Designing a minibinder against PTS sorbitol transporter subunit IIA

Target, PTS sorbitol transporter subunit IIA: MEFKTKITRIGSDALKAEDQMIVLFGTAVTDEIAEVSLGQEFIDPSTQKKFTIEAGDSILIGSKKYLVNYVGRMTQENMRSIGHVNLIFNTTDNHLASAVYLDGEMDPADISLGTIITYAKS

Starting binder: SLVKDLLQSAGDLVVIVLYKTGRIPEEVARDLFDLLSEVMSQARSDDVAREVKEAFVDMIMEALKKGSEIDIEAMRQKLEEILRERNNQ

Backbone model:
Amino acid sequence: MEFKTKITRIGSDALKAEDQMIVLFGTAVTDEIAEVSLGQEFIDPSTQKKFTIEAGDSILIGSKKYLVNYVGRMTQENMRSIGHVNLIFNTTDNHLASAVYLDGEMDPADISLGTIITYAKS
Amino acid sequence: SLVKDLLQSAGDLVVIVLYKTGRIPEEVARDLFDLLSEVMSQARSDDVAREVKEAFVDMIMEALKKGSEIDIEAMRQKLEEILRERNNQ
């Protein structure tokens, strides 16, 4: 089962050139959090409470595919409840509770309003 | 527990905001993520976890308001003191 979201908001500090972390939220957030994050909405809202993700799955940002190396233990719950996850690119040494660790570098140019993120099972 | 994991996620978010707004460098953020994970794993109850997370955030914000450097080892000592005192209750 695949899960798809659409980028609905881009905070002014969300996509810095050197930054290999993307912060996503699906619900209303404070202005401070909004500034550093991207808004995402599930294309099919009924699937959000069924969200799953494991190491070995893939995330697509538009058409660019990233392999999931590690999933923080709160990622599924926070995605199911408030649409929150931290996508962390090109590193394996952190253990954030609500994070997905991905293989490869993030390019800020790949993300605009309306970009589709696909969370795909292996 | 679910509550401990939510508290860690909330503490991580504070650090992320500070990092992305340029208020702390990447190295400090990494050390803070590691410290929070370590101390949360040692909390034996949700109440202790809540106290540890609150102290963690308070120490960071106090240092930043004073313009002081964030002292990871001083924070560790204070958080471990809370763990010792509260885990036995």

Every structure and effect described here comes from computational prediction, not measurement.

1. The Asp5→Arg + Phe33→Ile variant's predicted affinity for the target falls sharply. In the starting binder, Asp5 forms a salt bridge with target Arg73 and rests against Met74, while Phe33 touches target Leu96. Arginine could repel Arg73, but the variant cannot be placed reliably on the target, so this is only an inference. The starting binder remains the current lead.

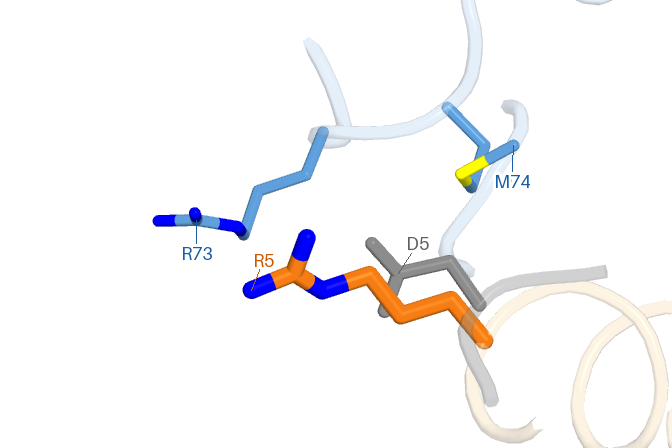
Asp5→Arg beside target Arg73 and Met74, with the old side chain in gray, the new one in orange and target residues in blue. Throughout, dashed lines are the polar contacts of just the one model drawn; the text follows the consensus of the predictions, so the two can differ.

2. For modelled binding, Asp5→Tyr + Lys20→Arg is very harmful. Tyr5 still lies against target Arg73 and Met74 but cannot form the salt bridge. Like lysine, Arg20 pairs with target Asp19 and hydrogen-bonds to the backbone of Ala14 and Met21, though it loses contact with Val23. Either the missing charge at position 5 or the bulkier group at 20 could be responsible.

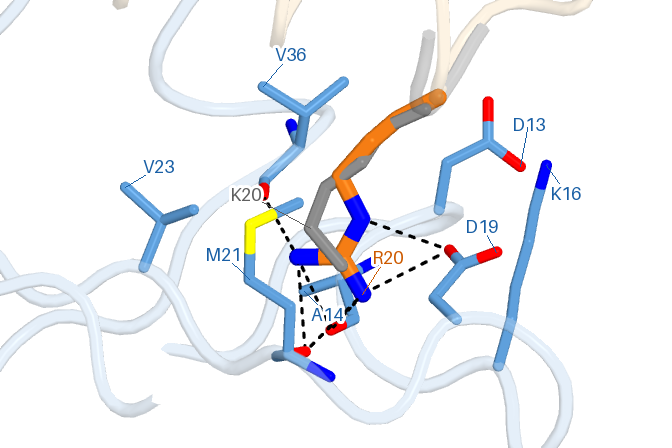
Lys20→Arg among target residues including Ala14, Asp19, Met21, Val23 and Val36.

3. Glu26→Arg + Glu73→Asp is predicted to be affinity-enhancing. Binder Glu26 has no stable partner, whereas Arg26 hydrogen-bonds to the backbone of target Glu18 and Asp19. A positive side chain plausibly suits this acidic stretch better than a negative one. Binder position 73 makes no lasting contact in either form, so Arg26 is the likelier contributor. Both changes enter the current lead.

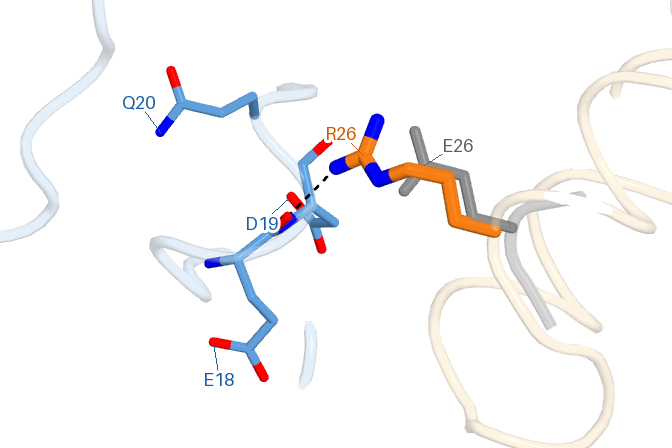
Glu26→Arg near target Glu18, Asp19 and Gln20.

4. With Arg30→Asn + Asp46→Ala, computed affinity increases. Binder position 30 keeps its backbone hydrogen bond to target Asn94, and the shorter asparagine also nestles against that residue. Elsewhere, binder Tyr19 gains a hydrogen bond to target Asp19. Position 46 has no steady partner before or after, though its share of the gain cannot be separated out. Both changes are carried forward.

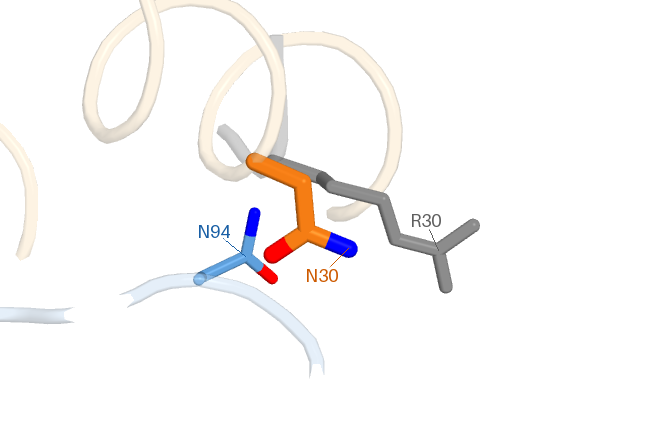
Arg30→Asn beside target Asn94.

5. For predicted binding, Tyr19→Ser + Asp34→His is essentially inconsequential. Serine gives up tyrosine's contacts with target Asp19. His34 trades a hydrogen bond to target Asn94 for one to the Asp93 backbone, and leans on Asp93 and His95. Gains may offset losses, or these contacts may simply matter little. Neither change is kept.

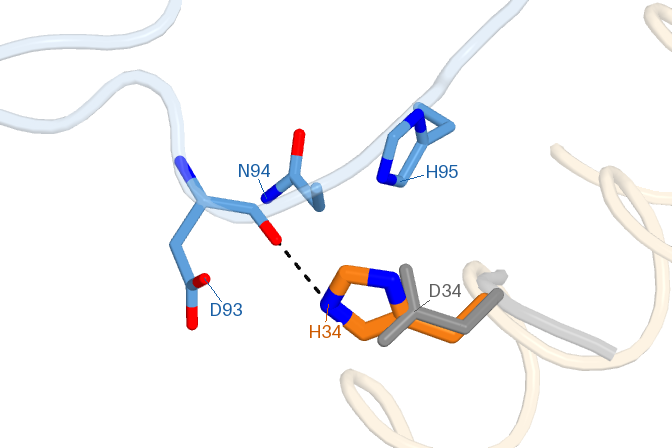
Asp34→His alongside target Asp93, Asn94 and His95.

6. Asp12→Glu + Ile16→Phe comes out as strongly affinity-reducing in the prediction. Glu12 retains the contacts with target Leu96 and Ala97 and adds a hydrogen bond to the Ser98 backbone. Phe16 reaches beyond isoleucine's partners, target Met21 and Leu96, to Val23 and Asn86. However, binder Lys20 loses its packing against target Met21 and Val23. The larger side chains may crowd this area, costing more than their added contacts return.

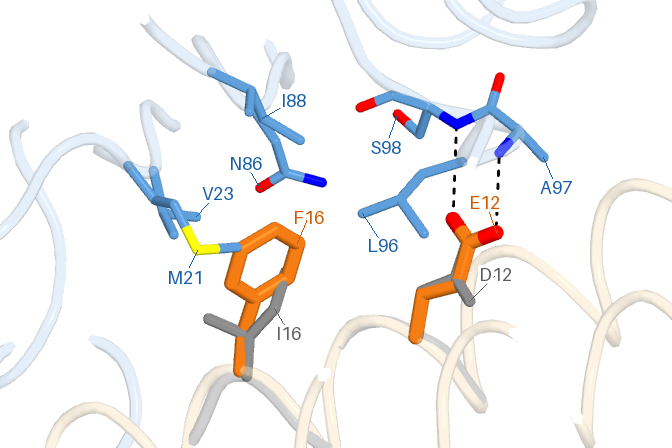
Ile16→Phe and Asp12→Glu with target residues including Met21, Val23, Asn86, Leu96, Ala97 and Ser98.

7. The Gln42→Lys + Arg44→Thr variant's expected affinity is about maintained. Position 42 lies in the binder's second helix and 44 in the following loop. Neither engages the target consistently with its old or new side chain, which fits the lack of effect. The current lead stands.

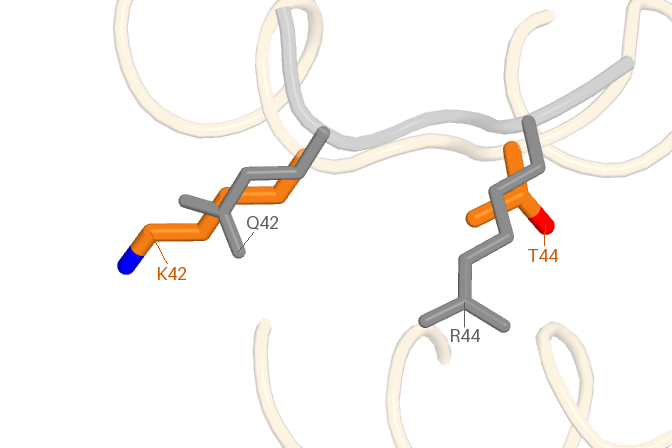
Gln42→Lys and Arg44→Thr, with no target residue near enough to draw.

8. For computed binding, Lys20→Tyr + Asn30→Tyr is severely damaging. In the current lead, Lys20 uses its charged tip to pair with target Asp19 and its hydrocarbon stem to lie along Met21, Val23 and Val36. A rigid, neutral tyrosine is unlikely to do both, and Tyr30 may be too large beside target Asn94. No dependable bound structure emerges to check either idea.

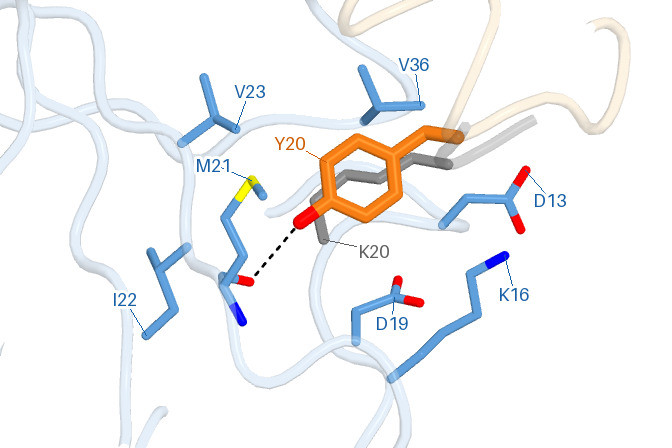
Lys20→Tyr amid target residues including Lys16, Asp19, Met21, Val23 and Val36.

9. The prediction marks Lys20→Asp + Arg26→Gln as strongly affinity-reducing. Both original residues are positive and engage target Asp19, Lys20 by a salt bridge and Arg26 at its backbone. The variant removes both charges and puts a carboxylate in place of one. Repulsion is a reasonable guess, but the binding arrangement is too uncertain to show it.

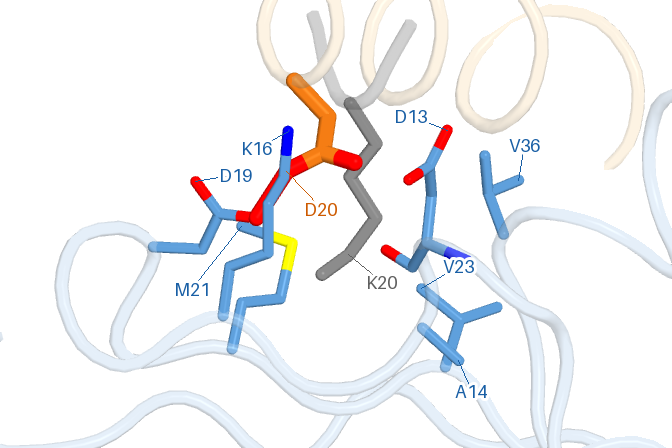
Lys20→Asp with target residues including Asp13, Lys16, Asp19 and Met21.

10. Modelled affinity decreases with Arg26→Glu + Phe33→Tyr. Returning position 26 to glutamate removes its hydrogen bond to the target Asp19 backbone. Tyr33 stays on target Leu96 but exchanges Met21 and Asn94 for His95. The result agrees with variant 3 in favoring arginine at 26, although the added hydroxyl at 33 may also cost something.

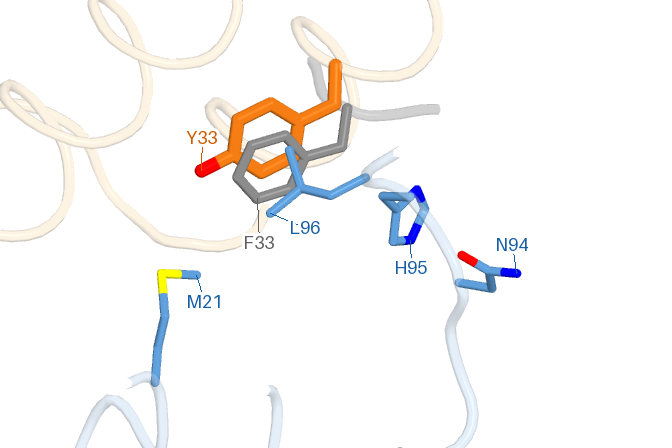
Phe33→Tyr near target Met21, Asn94, His95 and Leu96.

11. For binding to the target, Leu13→Lys + Lys20→Leu is predicted to be very harmful. Binder Leu13 sits against the hydrophobic target residues Phe25 and Ile33, an unpromising place for a charge. Leu20 offers hydrocarbon surface but none of lysine's side-chain hydrogen bonds or its salt bridge. Both mismatches are inferred from the current lead, since the variant yields no trustworthy complex.

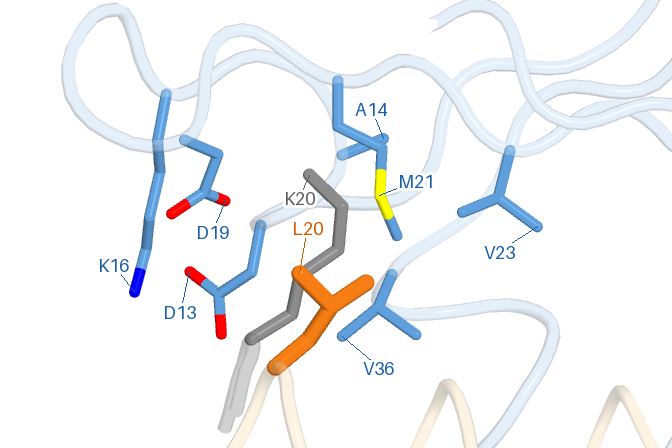
Lys20→Leu among target residues including Ala14, Asp19, Met21, Val23 and Val36.

12. Leu13→Asp + Phe33→Arg is computed to be strongly affinity-reducing. Two hydrophobic binder residues become charged: Leu13, which meets target Phe25 and Ile33, and Phe33, which meets target Met21, Asn94 and Leu96. Stripping water from charges to bury them is costly and probably explains the loss, though the new side chains cannot be located with confidence.

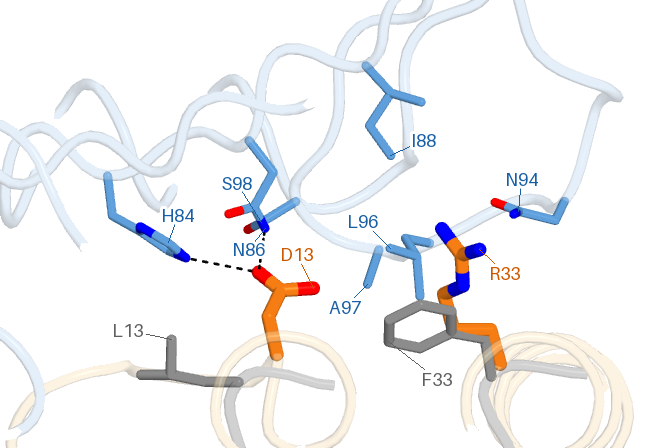
Leu13→Asp and Phe33→Arg with target residues including His84, Asn86, Asn94 and Leu96.

13. The Asn30→Asp + Phe33→Ile variant's predicted affinity holds roughly level. Position 30 shifts from target Asn94 to His95, while Ile33 keeps target Leu96 and swaps Met21 and Asn94 for His95. A nonaromatic hydrophobic residue thus seems adequate at 33. That points toward Asp5→Arg as the trouble in variant 1, although the surrounding sequence differs. The current lead is unchanged.

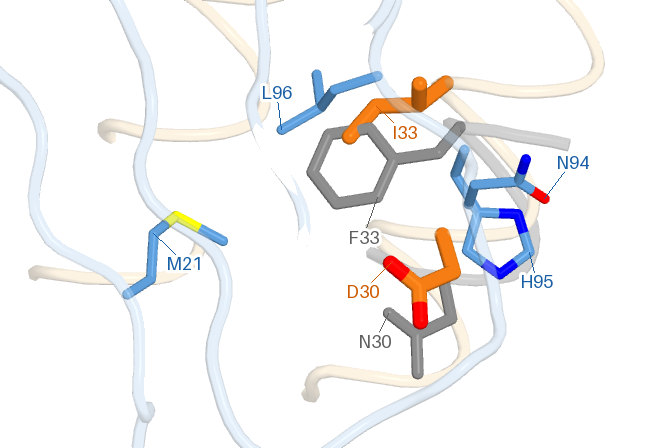
Phe33→Ile and Asn30→Asp beside target Met21, Asn94, His95 and Leu96.

14. For modelled binding, Asp5→Ala + Arg26→Leu is harmful. Ala5 still touches target Met74 but loses Arg73 entirely, and Leu26 has no side-chain donor for the target Asp19 backbone. Two polar interactions disappear together, so either or both may account for the decline.

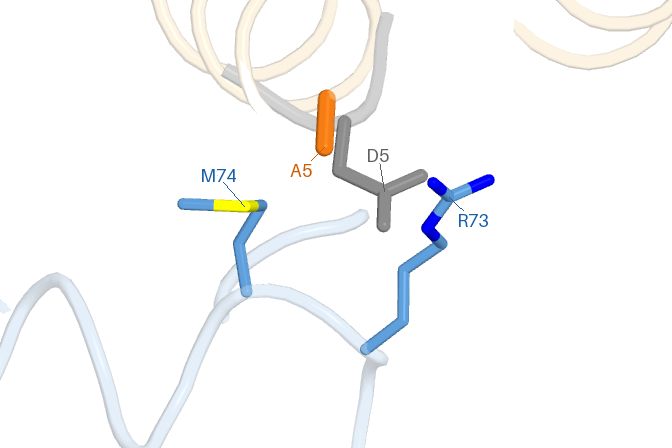
Asp5→Ala next to target Arg73 and Met74.

15. Asp5→His + Arg26→Ala is expected to be affinity-reducing. Histidine preserves the packing against target Arg73 and Met74, but not the salt bridge. Ala26 loses its hold on target Asp19, and binder Tyr19 loses its hydrogen bond there too. Filling the space at position 5 apparently cannot make up for these missing polar contacts.

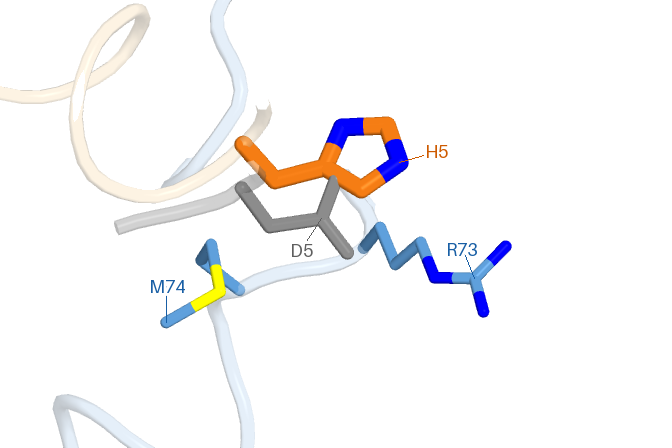
Asp5→His next to target Arg73 and Met74.

16. With Asn30→Ser + Ser41→Asp, predicted affinity rises. Ser30 keeps the backbone hydrogen bond to target Asn94 and adds another through its hydroxyl. Binder position 41, previously without a stable partner, now forms a salt bridge with target Arg73, which also remains paired with binder Asp5. Either addition could help, and both changes join the current lead.

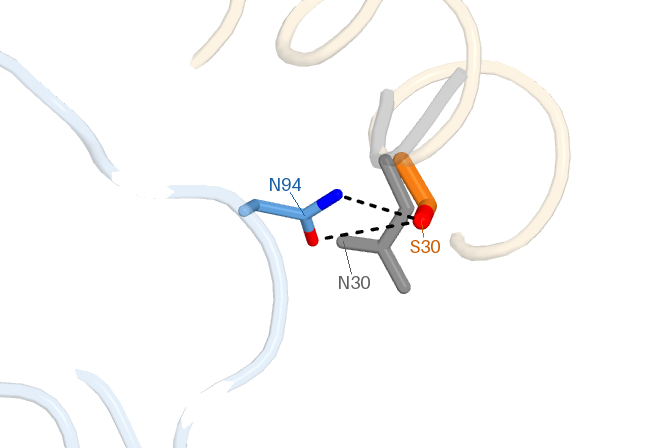
Asn30→Ser beside target Asn94.

Variant 16 is the best design overall, with a confidently modelled interface and far better predicted binding than the starting binder. It differs from the start by Glu26→Arg + Arg30→Ser + Ser41→Asp + Asp46→Ala + Glu73→Asp.

Final binder: SLVKDLLQSAGDLVVIVLYKTGRIPREVASDLFDLLSEVMDQARSADVAREVKEAFVDMIMEALKKGSEIDIDAMRQKLEEILRERNNQ

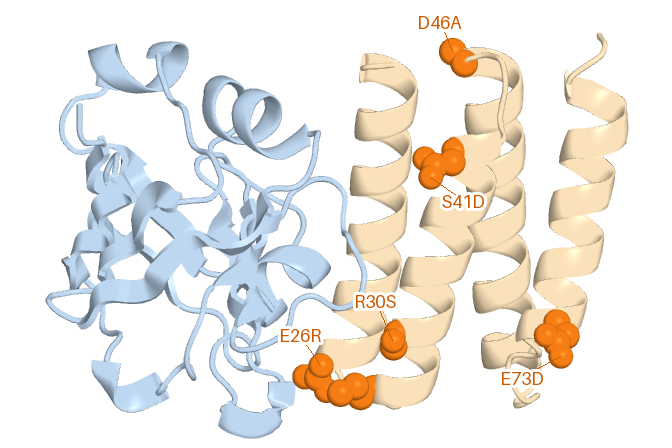
The final complex, with the target in pale blue, the binder in pale orange and side chains that differ from the start as orange spheres.

For this target, the predictions favor a hydrophobic center flanked by complementary charges, all presented by the binder's first two helices. Binder Leu13 covers target Phe25 and Ile33, Ile16 covers target Met21 and Leu96, and Phe33 also meets Leu96, where isoleucine appears acceptable. Binder Leu2 and Leu6 rest on target Met74 but are untested.

Near target Asp19, the favored binder residues are positive: lysine at 20, which combines a salt bridge, hydrogen bonds and packing, and arginine at 26. Near target Arg73 they are negative, with aspartate at 5 and 41. A small polar residue at binder position 30 suits target Asn94, while 19, 34, 42 and 44 appear more tolerant.

The predictions argue against replacing Lys20, even with arginine, removing the charges at 5 and 26, introducing charge at 13 or 33, and enlarging 12 and 16 together. Because every variant carries two changes, each preference for a single position remains an inference.